User: The target is the protein-export protein SecB: MSEENQVAQEEQAQPVFAVQKLYVTDISLESPNAPNSFMEQGEPEFNIQFRNQARSFDNGFFEASLTVTATAKVEDRTVFLVEVTQAGLFQIENVPETELDPLLGIGCPSILFPYLREAVSDLTTRAGFPPLVLQPINFEAIYIQQRQQAAAQQANEQTTH

The starting minibinder is: ENYYFEFFIILKIQRAIDKAEELLAQTTDPELRAALEALIARLFELMEEEFEEFRRRHPRLRQ

A model of the two together, with the target as the first chain:
Amino acid sequence: MSEENQVAQEEQAQPVFAVQKLYVTDISLESPNAPNSFMEQGEPEFNIQFRNQARSFDNGFFEASLTVTATAKVEDRTVFLVEVTQAGLFQIENVPETELDPLLGIGCPSILFPYLREAVSDLTTRAGFPPLVLQPINFEAIYIQQRQQAAAQQANEQTTH
Amino acid sequence: ENYYFEFFIILKIQRAIDKAEELLAQTTDPELRAALEALIARLFELMEEEFEEFRRRHPRLRQ
């Protein structure tokens, strides 16, 4: 008697945002001026850039990735270049239609980021440098900026002939 | 493991950071700027705690 009601309740619905697998898809390190860069005086300047992407893999399943490019320089001489892409296979089901974009654009990068941070620190340490530890990133701010740029681009396309 | 509700916790923290940074950009009063900077730093610490909680729930990826 009560087991049939349990099946109906399960079909109603719990939203799902889950990680099925985490993996690195791209990892690179260049140390083009070793060993001289280990002898250089001065504090390195870092340029750190992120990008995120998502694609549908199967119904309810998405691959999302977060890429960082980190460059360290002393007086315009490159100390190292690191690029890492941390990816995940995400299950996103039973969510309101309006939530999919922010789950992919904010939620996924937020989950991927600590693994990306670890990979960057490990690589820079393996290269003989002090570990580079990525500072926390506000992905919602990046998401809003990307949506504002897309809206402006769409408006320009409507006025272009 | 399902992180649907954790997403909304993270989103709220990140939206609070956005608002505090907007106010900081508009403010020249040194006491208010210091208070906003302290708030932003605390919000990033809370966001960091949420990021690290995910790693603890998947410890095999650290190996």
């Amino acid at each position: 008697m009560s087991e049939e009601n349990q099946v109906a309740q399960e079909e109603q619905a719990q939203p799902v945002f889950a990680v099925q697998k985490l993996y690195v898809t791209d990892i690179s390190l260049e140390s083009p001026n070793a060993p001289n860069s280990f002898m250089e005086q001065g504090e390195p300047e870092f340029n750190i850039q992120f990008r995120n992407q998502a694609r549908s893999f199967d119904n309810g399943f998405f691959e999302a990735s977060l890429t960082v490019t980190a460059t360290a320089k002393v007086e315009d001489r490159t100390v190292f270049l690191v690029e890492v892409t941390q990816a995940g296979l995400f299950q996103i089901e039973n969510v309101p239609e309006t939530e999919l974009d922010p789950l992919l654009g904010i939620g996924c990068p937020s989950i991927l980021f600590p693994y990306l941070r670890e990979a960057v620190s490990d690589l820079t340490t393996r290269a003989g440098f002090p570990p580079l530890v990525l500072q926390p990133i506000n992905f919602e701010a990046i998401y809003i900026q990307q949506r504002q740029q897309a809206a402006a681009q769409q408006a320009n396309e409507q006025t272009t002939h | 493991e399902n992180y649907y509700f954790e997403f909304f916790i993270i989103l709220k923290i990140q939206r609070a950071i956005d608002k505090a940074e907007e106010l900081l950009a508009q403010t020249t009063d040194p006491e208010l700027r210091a208070a906003l900077e302290a708030l932003i730093a605390r919000l990033f610490e809370l966001m960091e705690e949420e990021f690290e909680e995910f790693r603890r729930r998947h410890p095999r990826l650290r190996q």

Reply: All structures and binding outcomes here are computed predictions, not laboratory measurements.

User: The first round changes binder aspartate 18 to threonine. This first-helix aspartate hydrogen-bonds to target Asn138, touches Ala141 and lies near Glu140. True or false: this costs predicted binding.

Reply: False; predicted binding improves, making this the baseline. Threonine hydrogen-bonds to both target Asn138 and Glu140, probably turning repulsion between two acids into attraction.

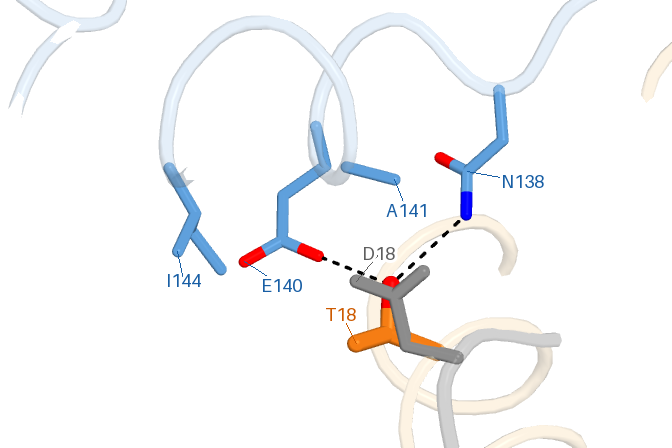
Aspartate 18 (gray) to threonine (orange), with target Asn138, Glu140 and Ala141 (blue). Here and below, any dashes link polar atoms that lie close in one sampled model; the text goes by what most predictions agree on, which may be fewer bonds.

User: Next come asparagine 2 to methionine, arginine 15 to tyrosine, glutamate 48 to lysine and glutamate 52 to phenylalanine. The asparagine hydrogen-bonds to the target backbone at Pro15 and Phe17, the arginine touches Glu140, and both glutamates pair with Arg117. Is my colleague right to expect weaker binding?

Reply: Yes, predicted binding is far weaker. No reliable pose emerges; losing both salt bridges may contribute.

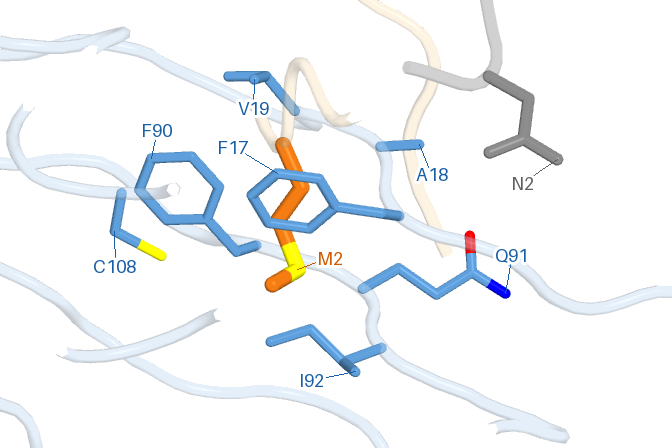
Asparagine 2 to methionine, overlaid on the baseline pose, with target Phe17 and Ala18.

User: Classify asparagine 2 to glycine, phenylalanine 44 to leucine, glutamate 48 to phenylalanine and phenylalanine 54 to methionine: enhancing, reducing or neutral? In the binder's second helix, Phe44 touches target Pro136 and Asn138, while Phe54 covers target Val19, Ile111 and Tyr115.

Reply: Strongly reducing, as modelled. Glycine and the new phenylalanine only graze the target, leucine disengages, and methionine keeps just target Ile111. The losses apparently outweigh new backbone hydrogen bonds from binder Glu1.

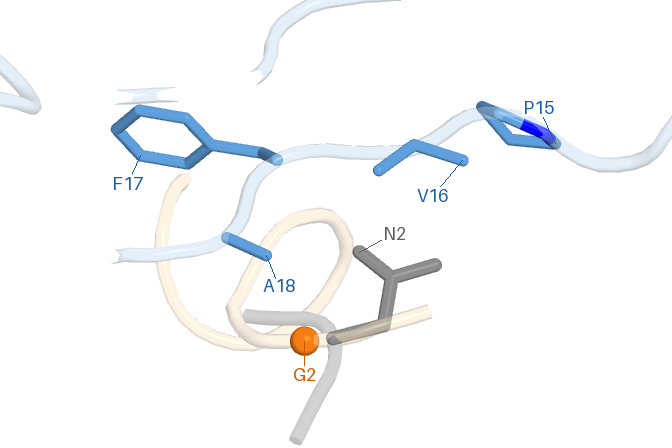
Asparagine 2 to glycine, with target Pro15, Val16 and Phe17.

User: Quick check on asparagine 2 to glutamate, arginine 15 to lysine, threonine 18 to aspartate and leucine 61 to alanine. The leucine, in the binder's tail, rests against target Val19 and Leu22. Gain, loss or wash?

Reply: A large predicted loss, with no dependable placement. Restoring an acid beside target Glu140 is one plausible cause.

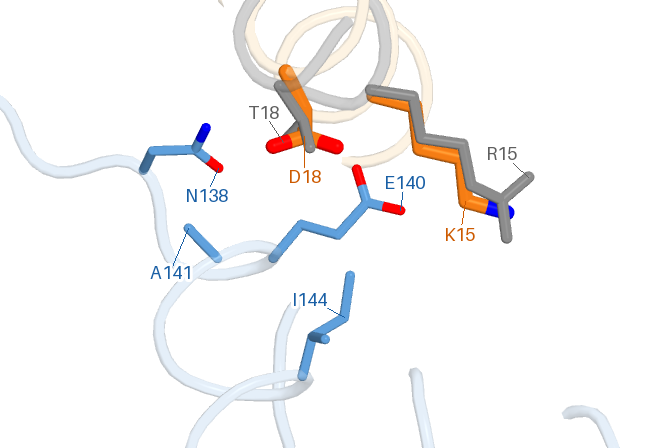
Threonine 18 to aspartate and arginine 15 to lysine, with target Asn138 and Glu140.

User: Take asparagine 2 to tyrosine, phenylalanine 44 to glutamine and methionine 47 to glutamine. The methionine lies against target Pro136 and Ile137. True or false: predicted binding suffers.

Reply: True, it is predicted to fall sharply. The pose is uncertain, but polar glutamines probably suit that nonpolar patch poorly.

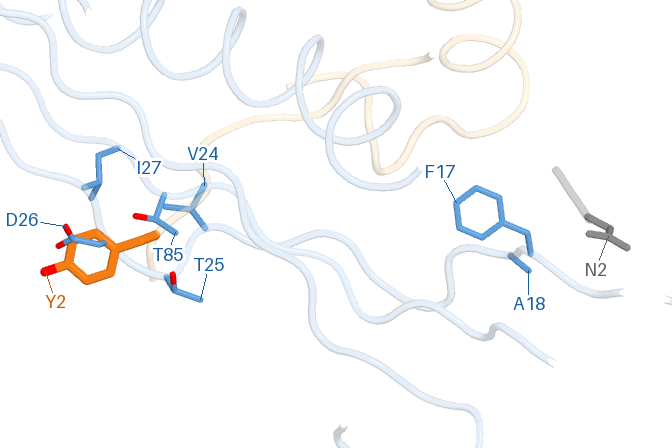
Asparagine 2 to tyrosine, overlaid on the baseline pose, with target Phe17 and Ala18.

User: Now asparagine 2 to glutamate, phenylalanine 7 to methionine and leucine 61 to arginine. The phenylalanine nestles among target Phe17, Pro102, Leu103, Ile106 and Gly107. My colleague expects poorer binding. Do you?

Reply: Yes, the prediction is poorer. Methionine stays in that pocket and reaches target Ile111, but neither new charged residue holds a contact, which may explain the decline.

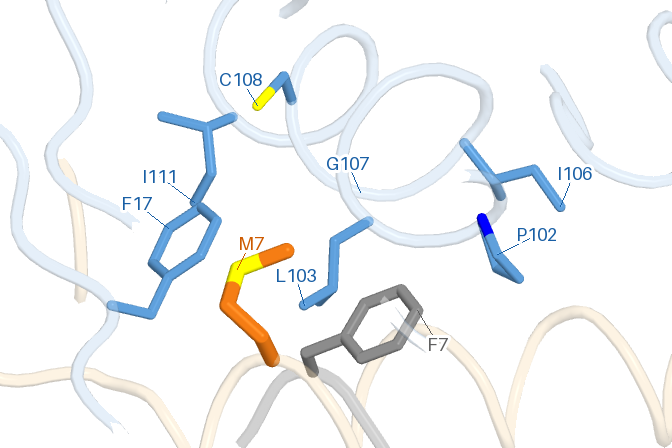
Phenylalanine 7 to methionine, with target Phe17, Leu103 and Ile111.

User: How would you classify asparagine 2 to methionine, phenylalanine 51 to threonine and glutamate 52 to leucine? The phenylalanine meets target Ser110, Phe113, Pro114 and Phe139.

Reply: As greatly reducing predicted affinity. Threonine only brushes target Ser110 and Pro114, and the other replacements make no lasting contact. Losing aromatic packing, hydrogen bonds and a salt bridge together is probably too much.

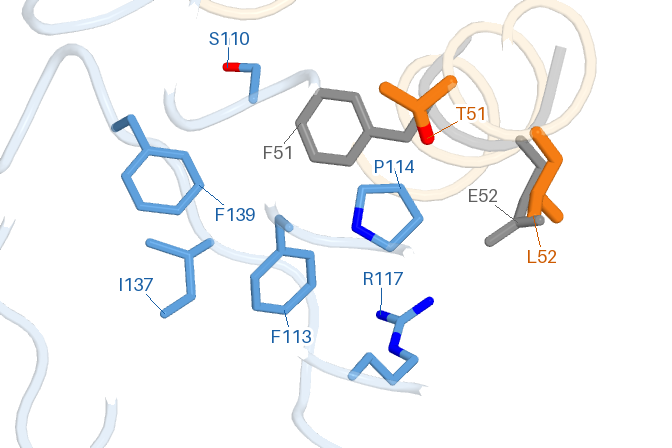
Phenylalanine 51 to threonine and glutamate 52 to leucine, with target Ser110, Pro114 and Arg117.

User: Consider tyrosine 4 to leucine, phenylalanine 44 to tyrosine and glutamate 48 to tyrosine. Binder Tyr4 touches target Pro15, Phe17 and Val95 and hydrogen-bonds to Glu99. Gain, loss or wash?

Reply: A predicted loss. All three still touch the target, but the hydrogen bond to its Glu99 and this salt bridge to its Arg117 vanish, and packing seemingly cannot compensate.

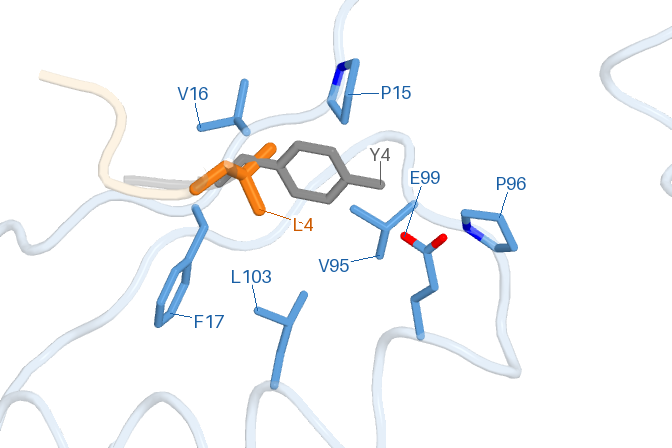
Tyrosine 4 to leucine, with target Pro15, Phe17 and Glu99.

User: This round has phenylalanine 7 to arginine, isoleucine 17 to lysine, glutamate 48 to leucine and glutamine 63 to methionine. The isoleucine touches target Asn138; the glutamine has no stable partner. True or false: modelled binding drops.

Reply: True, modelled binding drops steeply, leaving no trustworthy pose. Placing arginine's charge in a hydrophobic pocket is a likely contributor.

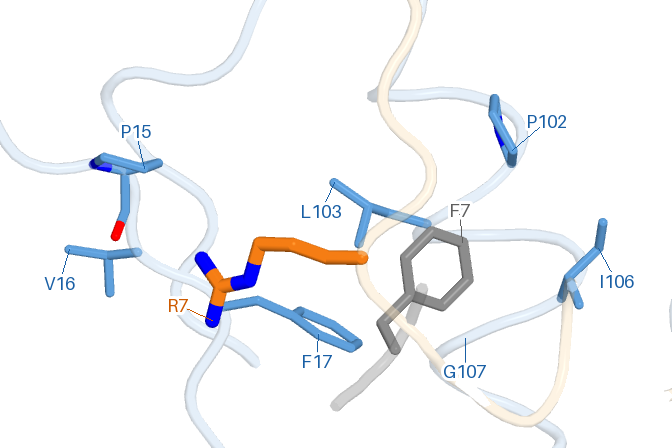
Phenylalanine 7 to arginine, overlaid on the baseline pose, with target Phe17, Leu103 and Ile106.

User: What about leucine 61 to alanine alone, shortening the side chain against target Val19 and Leu22? My colleague expects weaker binding.

Reply: No, predicted binding is comparable, and the baseline stays. Alanine touches target Tyr115 instead, suggesting an adaptable tail.

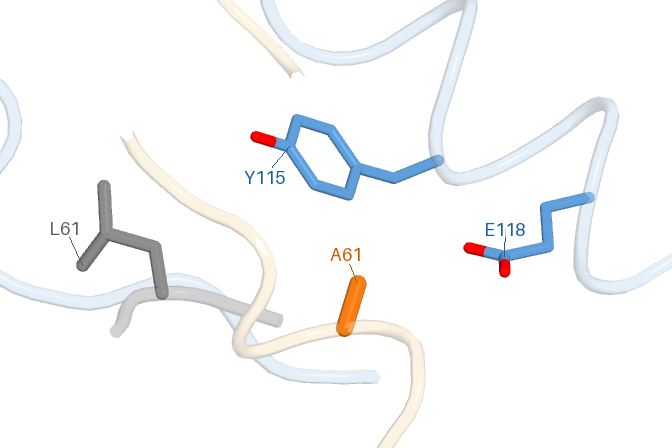
Leucine 61 to alanine, with the old binder overlaid on the new pose, beside target Tyr115 and Glu118.

User: Classify tyrosine 4 to leucine, phenylalanine 44 to histidine and methionine 47 to tyrosine. The originals contact the target around Glu99 and Pro136.

Reply: Strongly affinity-reducing in the prediction. Leucine loses target Glu99, histidine keeps Pro136, and tyrosine trades methionine's packing for a hydrogen bond to the target's Ser110 backbone. Poorer nonpolar coverage may be partly responsible.

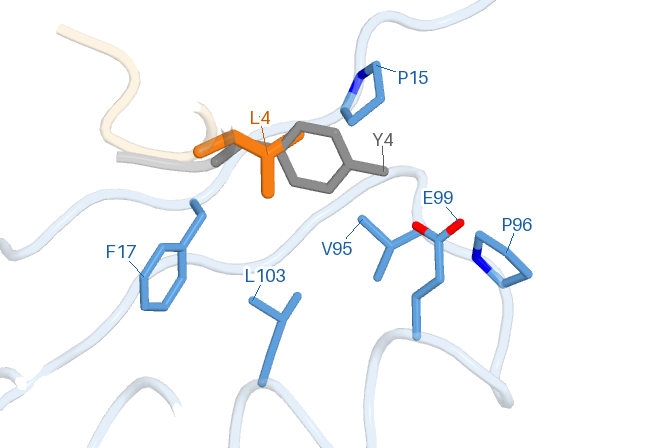
Tyrosine 4 to leucine, with target Phe17, Glu99 and Leu103.

User: Next are tyrosine 4 to arginine, threonine 18 to lysine, arginine 55 to phenylalanine and glutamine 63 to leucine. Binder Arg55 lies along target Pro114 and Tyr115 and pairs with Glu118. Gain, loss or wash?

Reply: A large computed loss. No pose is reliable enough to show why, though phenylalanine cannot keep that salt bridge.

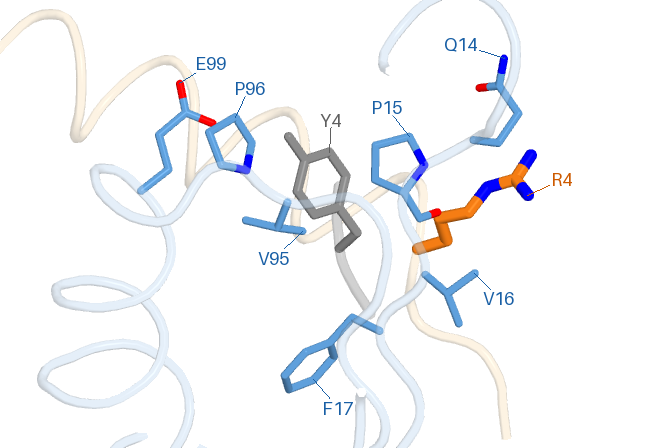
Tyrosine 4 to arginine, with target Pro15, Phe17 and Glu99.

User: Try tyrosine 4 to isoleucine, methionine 47 to glycine, arginine 55 to methionine and arginine 62 to tryptophan. Binder Arg62 only skims target Tyr115. True or false: this sacrifices predicted binding.

Reply: True, much predicted binding is lost, and the placement is unresolved. Glycine could both remove packing and loosen the second helix, but its effect is not isolated.

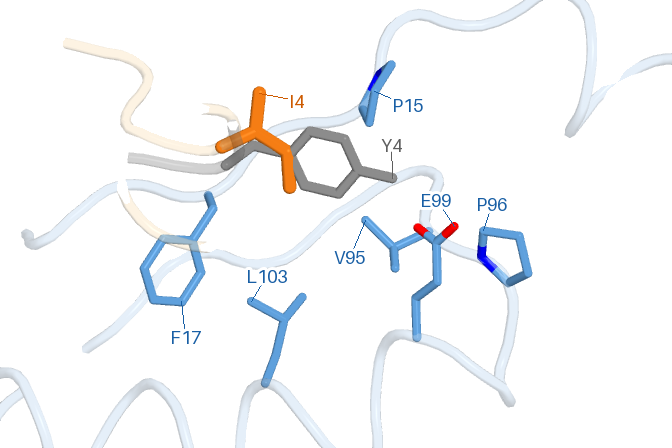
Tyrosine 4 to isoleucine, with target Phe17, Val95 and Glu99.

User: Now glutamine 14 to methionine alone. This first-helix glutamine hydrogen-bonds to target Ser110, Asn138 and the backbone of Phe139 and Glu140. Is binding poorer, as my colleague expects?

Reply: Yes, far poorer by prediction. The binder shifts, and methionine settles against target Ile106, Tyr143 and Ile144. Glutamine's amide likely fixes the helix in place through hydrogen bonds that methionine cannot supply.

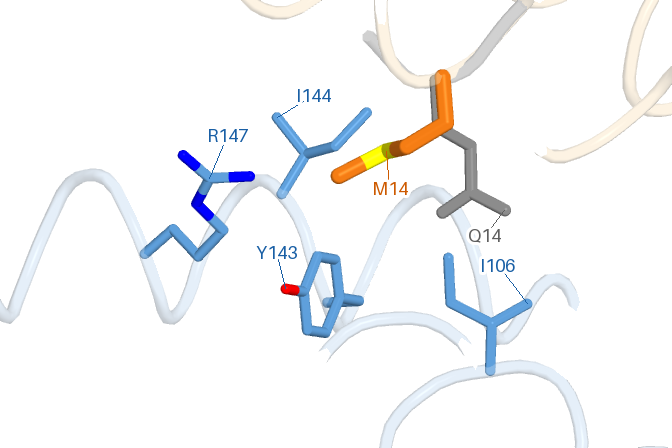
Glutamine 14 to methionine, with the old binder overlaid on the new pose, beside target Ile106, Tyr143 and Ile144.

User: Classify asparagine 2 to tyrosine, arginine 15 to lysine, threonine 18 to asparagine and leucine 46 to isoleucine. The arginine and threonine engage target Glu140; the leucine has no consistent contact.

Reply: Heavily reducing for predicted affinity, without a convincing pose. Disturbed hydrogen bonding at binder positions 2 and 18 is a possible cause.

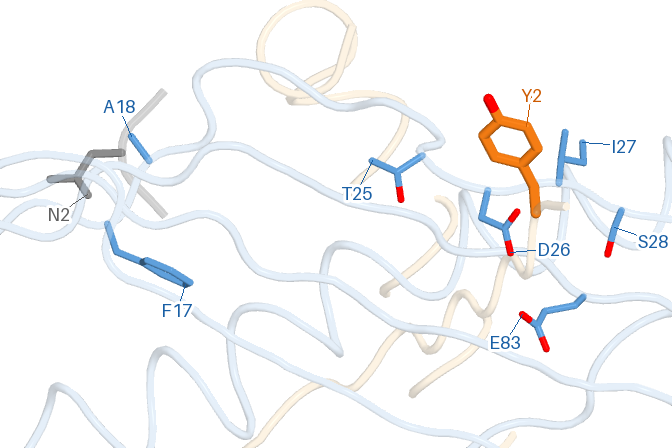
Asparagine 2 to tyrosine, overlaid on the baseline pose, with target Phe17 and Ala18.

User: Quick check on glutamate 1 to serine, phenylalanine 7 to methionine and glutamate 21 to glutamine. Binder Glu1 grazes target Phe17 and Ala18, the phenylalanine fills its hydrophobic pocket, and binder Glu21 lacks a regular partner. Gain, loss or wash?

Reply: A predicted gain, and all three join the baseline. Serine still grazes the same residues, methionine contacts target Phe17, Gly107 and Ile111, and glutamine brushes Asn138. Flexible packing or reduced negative charge may help. Methionine's earlier setback therefore probably reflects its companion replacements.

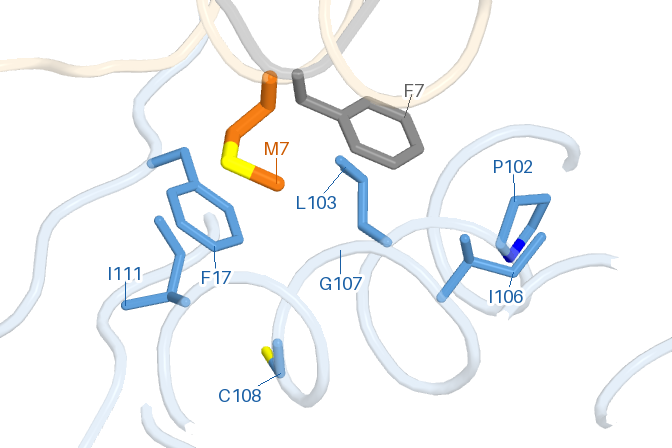
Phenylalanine 7 to methionine, with target Phe17, Gly107 and Ile111.

User: Take phenylalanine 5 to glutamate, phenylalanine 8 to methionine, arginine 55 to lysine and arginine 60 to alanine. Binder Phe8 touches target Glu99, binder Arg55 pairs with target Glu118, and the others make no persistent contact. True or false: predicted binding declines.

Reply: False; predicted binding improves, and this becomes the baseline. Methionine reaches target Leu103 as well as Glu99, lysine preserves the salt bridge, and the other two remain uninvolved. The added packing may help, though no replacement is isolated.

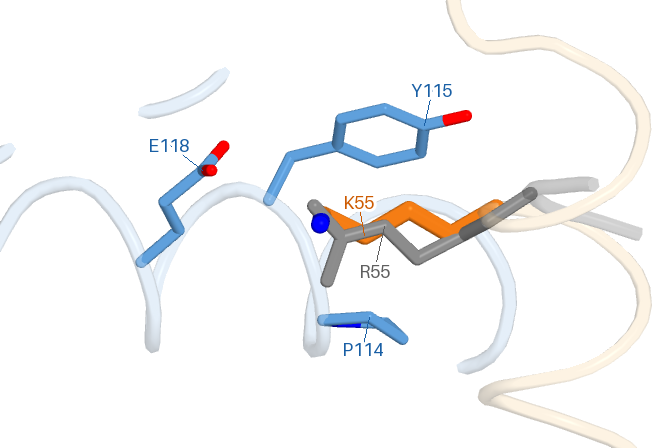
Arginine 55 to lysine, with target Pro114, Tyr115 and Glu118.

User: Which design is best overall, and what does this target want?

Reply: That latest baseline, predicted to bind far better than the start: SNYYEEMMIILKIQRAITKAQELLAQTTDPELRAALEALIARLFELMEEEFEEFKRRHPALRQ

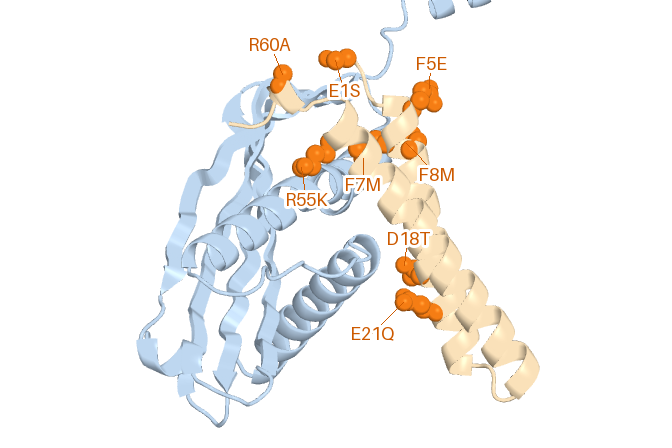
The final complex, with target pale blue, binder pale orange and side chains differing from the start as orange spheres.

In the binder's first helix, the predictions favor Gln14 and Thr18, neutral hydrogen-bonding partners for the target's Asn138 to Glu140 stretch. Single replacements support both.

The remaining preferences are inferred from combined replacements. Binder Asn2 and Tyr4 suit the target around Phe17 and Glu99, helped by hydrophobic methionines at binder positions 7 and 8. Binder Phe44, Met47, Phe51 and Phe54 supply nonpolar packing from the second helix. Glutamates at binder positions 48 and 52 complement target Arg117, and a positive side chain at 55 complements target Glu118.

The predictions tolerate alanine at binder position 61. They argue against an acid at 18, losing the amides at 2 and 14, breaking the salt bridges, or putting charged, polar or tiny side chains at the main hydrophobic contacts.